Target, pyrroloquinoline quinone biosynthesis protein PqqD from Methylacidiphilum caldifontis: MDVEMVNRVEIPDWICYERIDNEIIMVDPTTWQYYKLDNYGAVLWEKLVALKGDVKALKNWVFEHFEADPQQMGKDIDLFIQRLVENGILVKPEVEKNPSFQG

Starting nanobody, numbered sequentially rather than by an antibody scheme: EVQLLESGGGLVQAGDSLRLSCAASGRTSDISLLGWFRQAPGKEREFVAAINVPKGKPYYADSVKGRFTISRDNAKNTVYLQMNSLKPEDTAIYYCAALGLTYDKKVRALIVKIYWGQGTQVTVSS

This is the structural model for those sequences.
Amino acid sequence: MDVEMVNRVEIPDWICYERIDNEIIMVDPTTWQYYKLDNYGAVLWEKLVALKGDVKALKNWVFEHFEADPQQMGKDIDLFIQRLVENGILVKPEVEKNPSFQG
Amino acid sequence: EVQLLESGGGLVQAGDSLRLSCAASGRTSDISLLGWFRQAPGKEREFVAAINVPKGKPYYADSVKGRFTISRDNAKNTVYLQMNSLKPEDTAIYYCAALGLTYDKKVRALIVKIYWGQGTQVTVSS
């Protein structure tokens, strides 16, 4: 039941998204199913895109700019990333998708 | 509202080519994706190809990659599907589809609407 920690992810060129106000709608262009991010998720997504998928840098940025528990923030970011990977929105780069390392 | 009008379907032989057209009219400024789905008799409707309108990026189902090409004429709000090396398995009704995104201030949310054309028959005989 452990959340897999990753340092980088790939953001596929195919994902379509648009931000309006505090929300982002992300659309799978081949199924036309959509996924909604609000508030914190939208902020995380846009920063992750700006950091070109560098999850470690995203965590550092969050730790420096938000005044909540860093351990809980790190877990929240890991869960956010995992959910997007499970939904096919993010891709683990060149590493095994199987959890061959779970510490 | 968005209205979609397909044309270009027909009866052809395996190995032939066809070009489908879809003209979009109405509130086309909100369209994010424009593309094609198809439905063969007794089967579920399936994705064929789409183009992201803001960026112009195309997407294809695995079954048509390398054979079909989607393109768009921005000036005419028209999308095209060039279908080459047609196979009997490509026989279907082809539907133009558009996905629109608009912000509804009353519900304070992005609203997704999908619009469908009436369909055009493509029949590929062996």

All structures and outcomes here are computed predictions for the binding interface, not measurements.

## Trial 1

The binder receives L33V in CDR1 and L99Y in CDR3. Both leucines lie against target W32, and L33 also meets P29. From what the model says, the pair likely diminishes binding. No reliable pose emerges, so the shorter valine, the bulkier tyrosine or both may fit poorly beside the tryptophan.

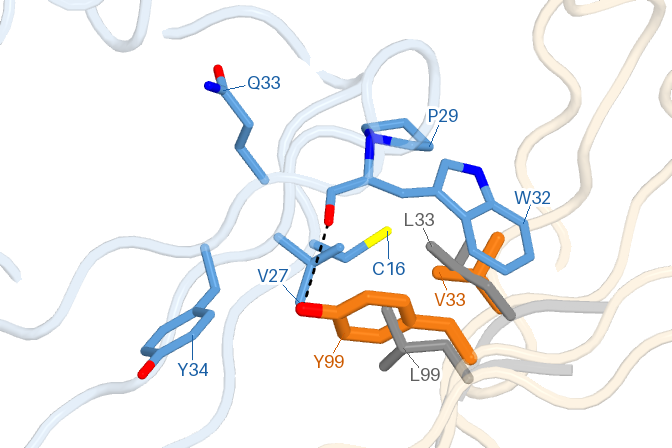
L33V and L99Y near target V27, P29 and W32, with old side chains gray, new ones orange and target residues blue. In every panel, a dashed line is a polar contact in that particular model; a bond that most other predictions lack is treated as absent in the text.

## Trial 2

Y59F alters a CDR2 tyrosine that rests on target W14, C16 and P29 and hydrogen-bonds to the W14 backbone. A109V alters a CDR3 alanine that grazes target E23. Compared with the current lead, the pair produces about equivalent predicted binding and is not kept. F59 preserves the packing without the hydrogen bond, V109 finds no stable contact, and binder R108 gains a salt bridge to target D21. The hydroxyl may be dispensable, or its loss may be offset.

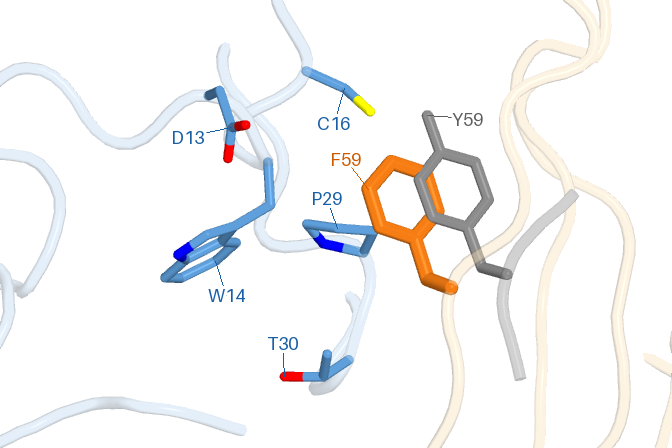
Y59F beside target W14, C16 and P29.

## Trial 3

K57R replaces a CDR2 lysine salt-bridged to target D13, and L99I reshapes the leucine on target W32. The predicted effect on binding is roughly neutral, and neither change is retained. R57 keeps the salt bridge and also packs against D13, while I99 adds target V27. Both preserve the original chemistry, which probably explains the tolerance.

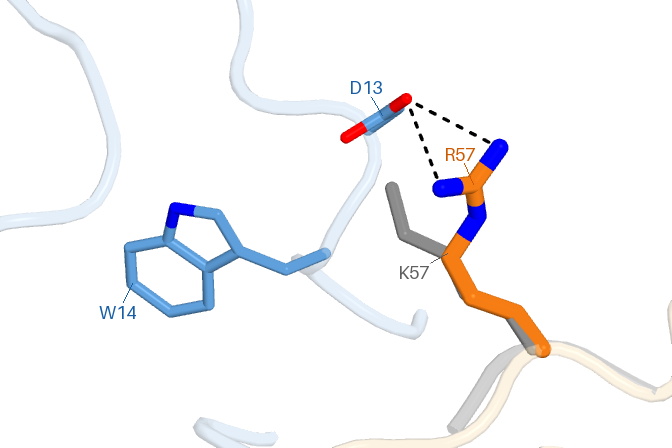
K57R beside target D13 and W14.

## Trial 4

Y59E replaces the ring on target W14, C16 and P29, and I114P replaces a CDR3 contact with target W32. The model returns impaired binding. It cannot place the variant with confidence. Glutamate brings charge to a largely nonpolar patch and proline constrains the backbone, so either could be responsible.

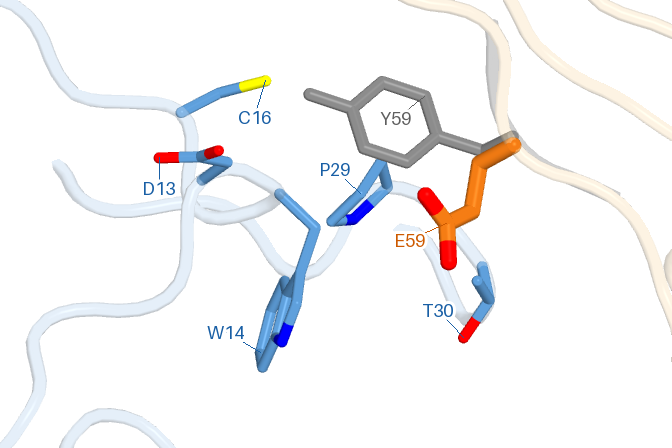
Y59E, laid onto the earlier design's pose, near target W14, C16 and P29.

## Trial 5

A97F enlarges a CDR3 alanine that sits against target W32. With this change alone, the target is expected to find the binder a looser partner. The pose becomes uncertain, plausibly because the tryptophan leaves no room for a second ring here.

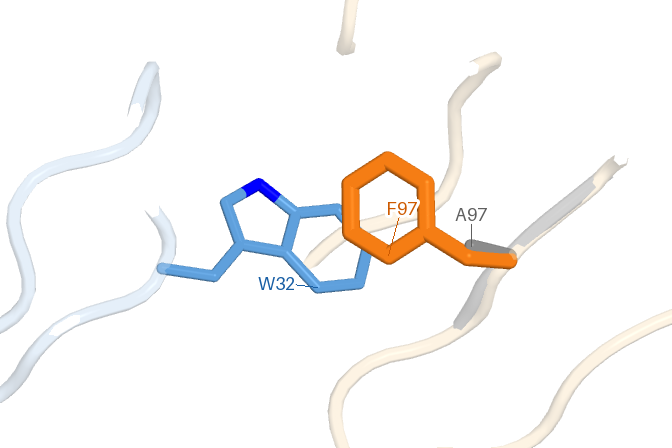
A97F, laid onto the earlier design's pose, beside target W32.

## Trial 6

L99I now comes alone, at the leucine contacting target W32. Calculations indicate that it is about neutral toward complex formation, and the starting design remains the current lead. I99 touches both V27 and W32, and binder L101 gains target I20. Either isomer seems to serve, and extra contacts need not bring a benefit.

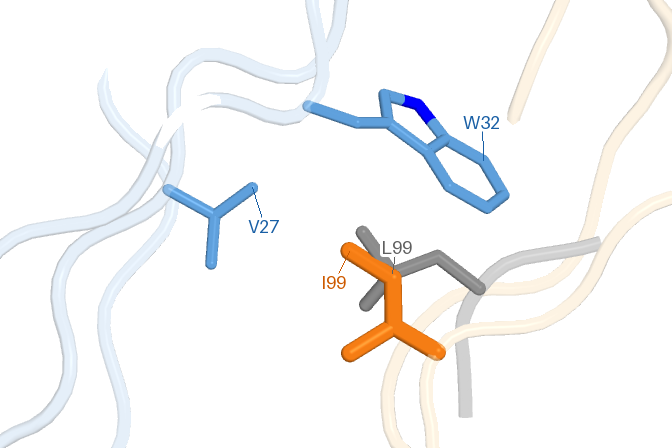
L99I beside target V27 and W32.

## Trial 7

A50L extends a CDR2 alanine that only brushes target P29 and W32. According to the model, it likely weakens binding. No dependable pose results, suggesting that the light contact marks a tight space rather than a cavity to fill.

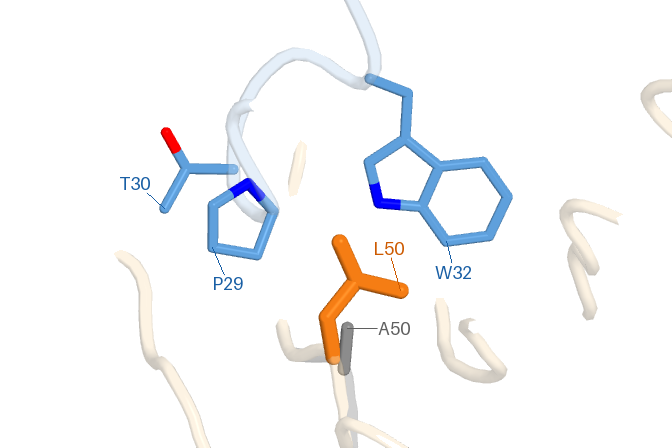
A50L, laid onto the earlier design's pose, near target P29, T30 and W32.

## Trial 8

A50Q alters the same alanine, and Y103W alters a CDR3 tyrosine in marginal contact with target I20 and D21. Relative to the current lead, they produce looser predicted binding. The binding mode is unresolved. Crowding at binder position 50 would fit both this and A50L, although W103 may contribute.

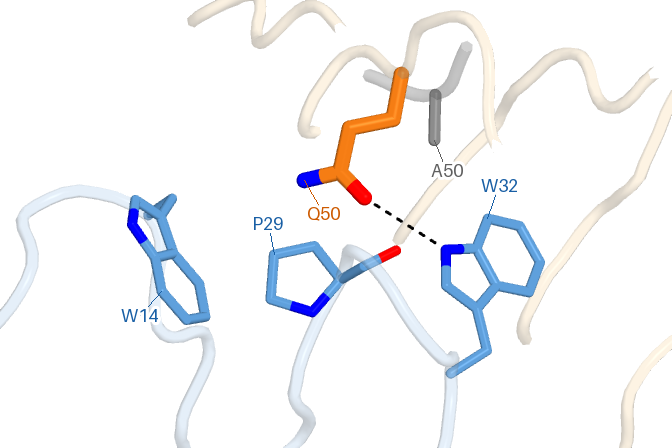
A50Q near target W14, P29 and W32.

## Trial 9

L33F replaces the leucine on target P29 and W32, and Y59M the tyrosine on target W14, C16 and P29. Their computed effect on binding is negative. No trustworthy pose is found. Both new residues are hydrophobic, so shape may be the difficulty, whether from added bulk at 33 or the missing ring at 59.

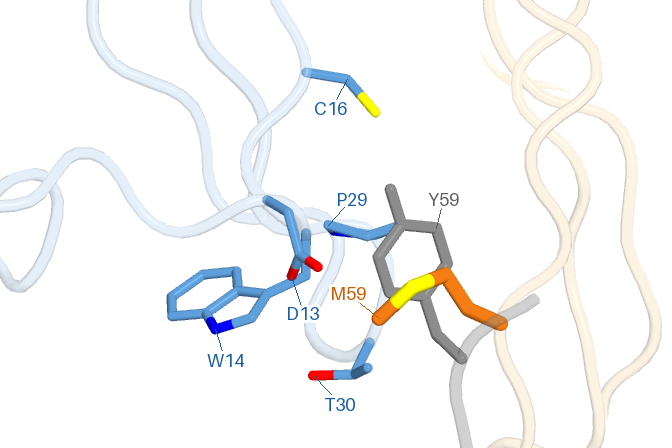
Y59M near target W14, C16 and P29.

## Trial 10

In CDR3, L101I alters a leucine lying on target E18, and A109S the alanine at the edge of target E23. The model reports improved binding, and this variant becomes the current lead. I101 keeps E18 and adds the target's hydrophobic strand residues I20 and I25, while the S109 hydroxyl hydrogen-bonds to target E23 and K36. Each side chain appears matched to its surroundings, but their contributions cannot be separated.

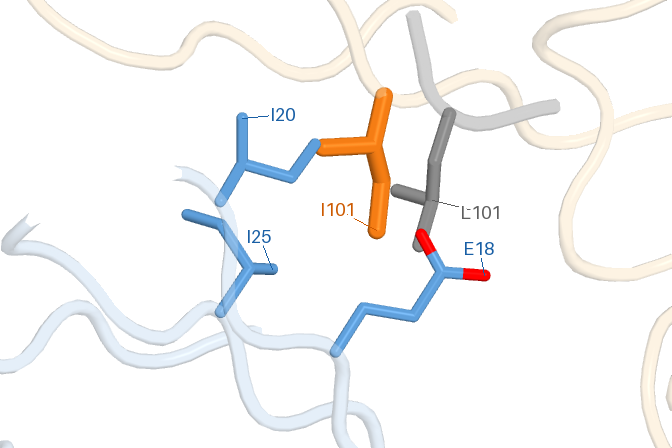
L101I beside target E18, I20 and I25.

## Trial 11

G35A alters a CDR1 glycine that scarcely reaches target W32, and A97V the alanine already against it. With both installed, the binder is predicted to be a looser partner. Both new side chains pack on W32, but binder L33 loses a contact it has with target V27 in the current lead. Even modest bulk here may push the surfaces out of register.

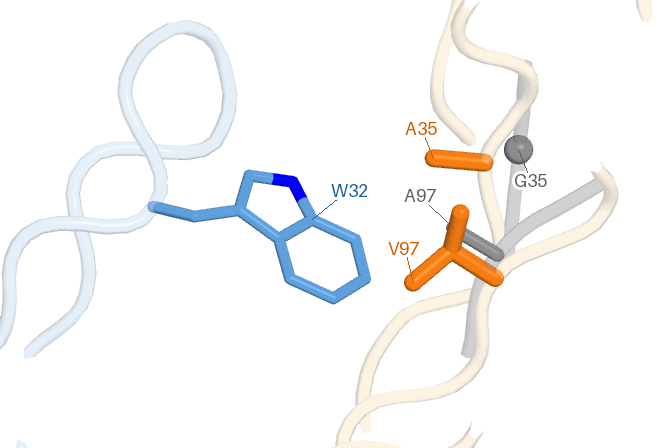
G35A and A97V beside target W32.

## Trial 12

L99S replaces the leucine now on target V27 and W32. L110V shortens a CDR3 leucine that touches target I20, E23 and I25, with a backbone hydrogen bond to E23. Calculations indicate that the pair disfavors complex formation. S99 gives up V27 but contacts and hydrogen-bonds to target Y34, and V110 loses its packing on E23. Elsewhere, binder I101 gains Y34, V112 loses target I25, and S32 loses a hydrogen bond to target E18. The new contacts may not repay these scattered losses.

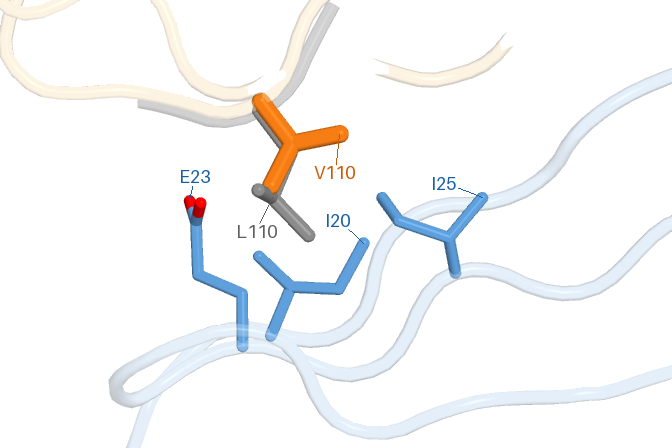
L110V beside target I20, E23 and I25.

## Trial 13

S32R replaces the CDR1 serine hydrogen-bonded to target E18, and A97H the alanine against target W32. The model suggests that binding likely falls sharply. It offers no credible pose. Arginine might in principle pair with E18, but histidine repeats the enlargement at binder position 97 seen in two earlier setbacks. Neither change is isolated.

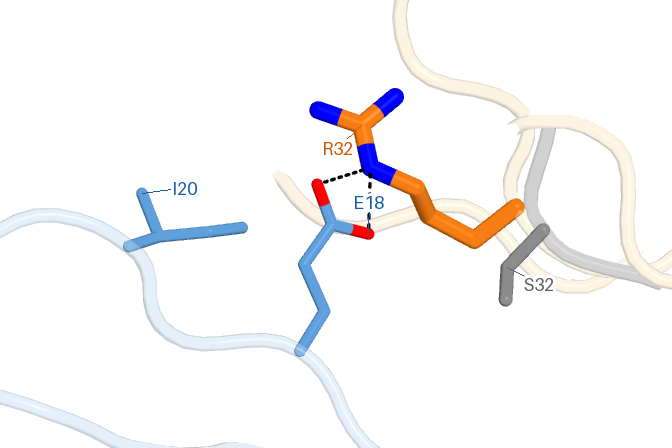
S32R near target E18 and I20.

## Trial 14

S109Y replaces the serine bonded to target E23 and K36, and L110Q the leucine on target I20, E23 and I25. Against the current lead, the pair produces looser modelled binding. Y109 merely skims K36. Q110 still contacts both isoleucines and bonds to the I20 backbone, but the backbone bond to E23 is gone. Losing the polar network around E23 is a likely cause.

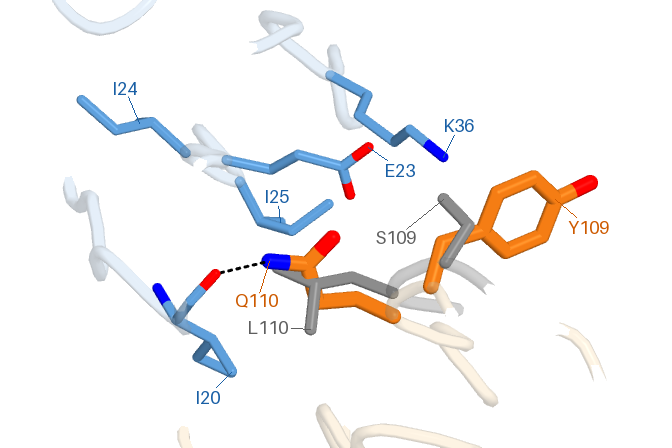
S109Y and L110Q near target I20, E23, I25 and K36.

## Trial 15

L33E alters the leucine now on target V27, P29 and W32, and G35Y the glycine just within reach of W32. The predicted effect on binding is strongly negative. The complex has no well-defined pose. A charge in a hydrophobic patch and a ring where there was no side chain could each be disruptive.

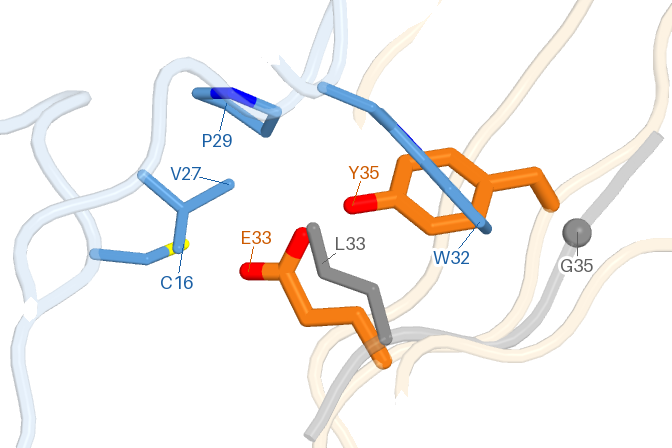
L33E and G35Y, laid onto the earlier design's pose, near target V27, P29 and W32.

## Trial 16

S32F alone replaces the binder serine that hydrogen-bonds to target E18. The model's output is improved binding, and the change joins the current lead. F32 spreads across target C16, Y17, E18 and V27. Covering this strand surface with a flat ring is probably worth more than the single hydrogen bond given up.

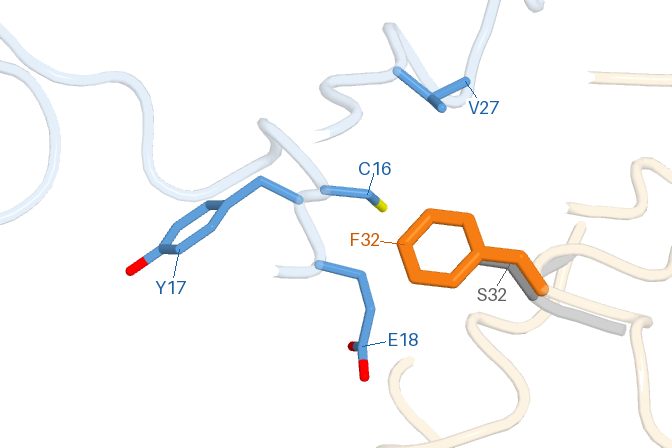
S32F beside target C16, Y17, E18 and V27.

## Trial 17

N52L alters a CDR2 asparagine now in faint contact with target C16, and S109R the serine bonded to target E23 and K36. The target is expected to find this variant a looser partner. L52 packs on C16, and R109 forms a salt bridge with E23 but no longer bonds to K36. Serine may better suit a site between opposite charges, though L52 could share the blame.

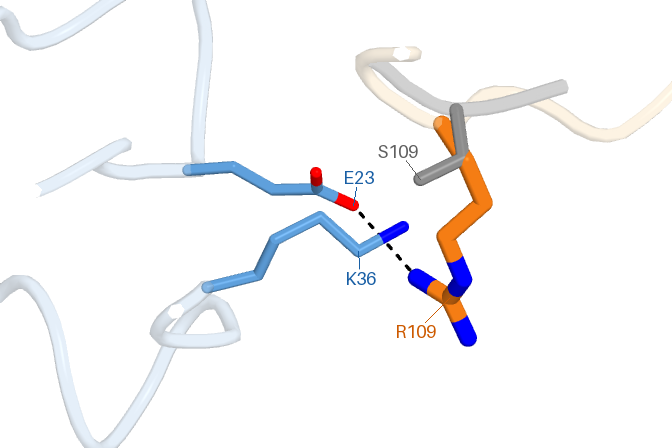
S109R beside target E23 and K36.

## Trial 18

K57R alters the lysine, now hydrogen-bonded to the backbone of target D13. L110A trims the leucine on target I20, E23 and I25, whose backbone bonds to E23 and K36. Calculations indicate that the pair favors complex formation, and both changes are kept. R57 retains its hydrogen bond, adds a salt bridge to D13 and packs on D13 and W14. A110 keeps both isoleucine contacts and both backbone bonds, while binder Y103 settles onto target I20 and D21. The smaller residue may let CDR3 sit closer, but neither change is tested alone, and K57R showed no benefit in trial 3.

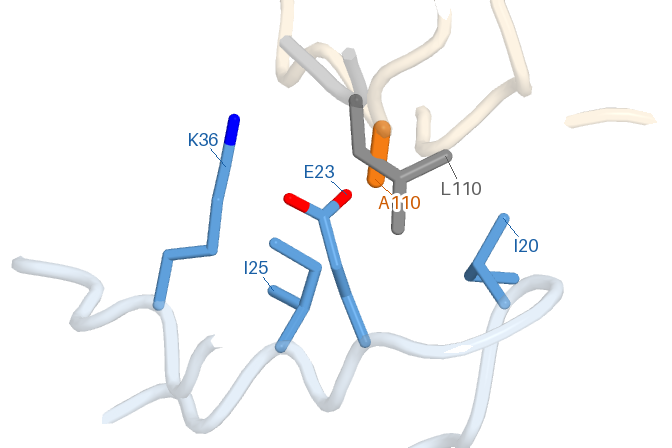
L110A beside target I20, E23, I25 and K36.

## What the predictions favor

The best design carries S32F, K57R, L101I, A109S and L110A. Its predicted binding is far better than that of the start, although confidence in the modelled interface is moderate.

Final sequence: EVQLLESGGGLVQAGDSLRLSCAASGRTSDIFLLGWFRQAPGKEREFVAAINVPKGRPYYADSVKGRFTISRDNAKNTVYLQMNSLKPEDTAIYYCAALGITYDKKVRSAIVKIYWGQGTQVTVSS

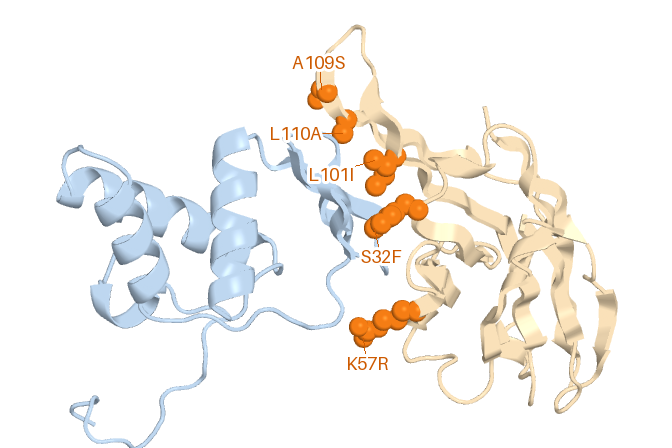
The final complex, with the target pale blue, the binder pale orange and side chains that differ from the start as orange spheres.

The predictions favor a close hydrophobic fit around target W32 and neighboring V27 and P29. Binder L33, L99 and I114 supply aliphatic packing, with isoleucine also tolerated at 99, and framework F37 and F47 complete the patch. Binder G35, A50 and A97 are best left small, since every variant enlarging one of them fares worse.

Aromatic rings suit binder position 32, over target C16 to E18, and position 59, over target W14, C16 and P29. A basic residue at 57 complements target D13. Target I20 and I25 are served by binder I101 and A110, with Y103 on I20 and V112 on I25 and Y34. Target E23 and K36 appear to prefer a small hydroxyl at 109 and intact backbone hydrogen bonds from 110.

The predictions argue against crowding target W32 and, less directly, against acidic residues at binder 33 or 59 and large side chains at 109.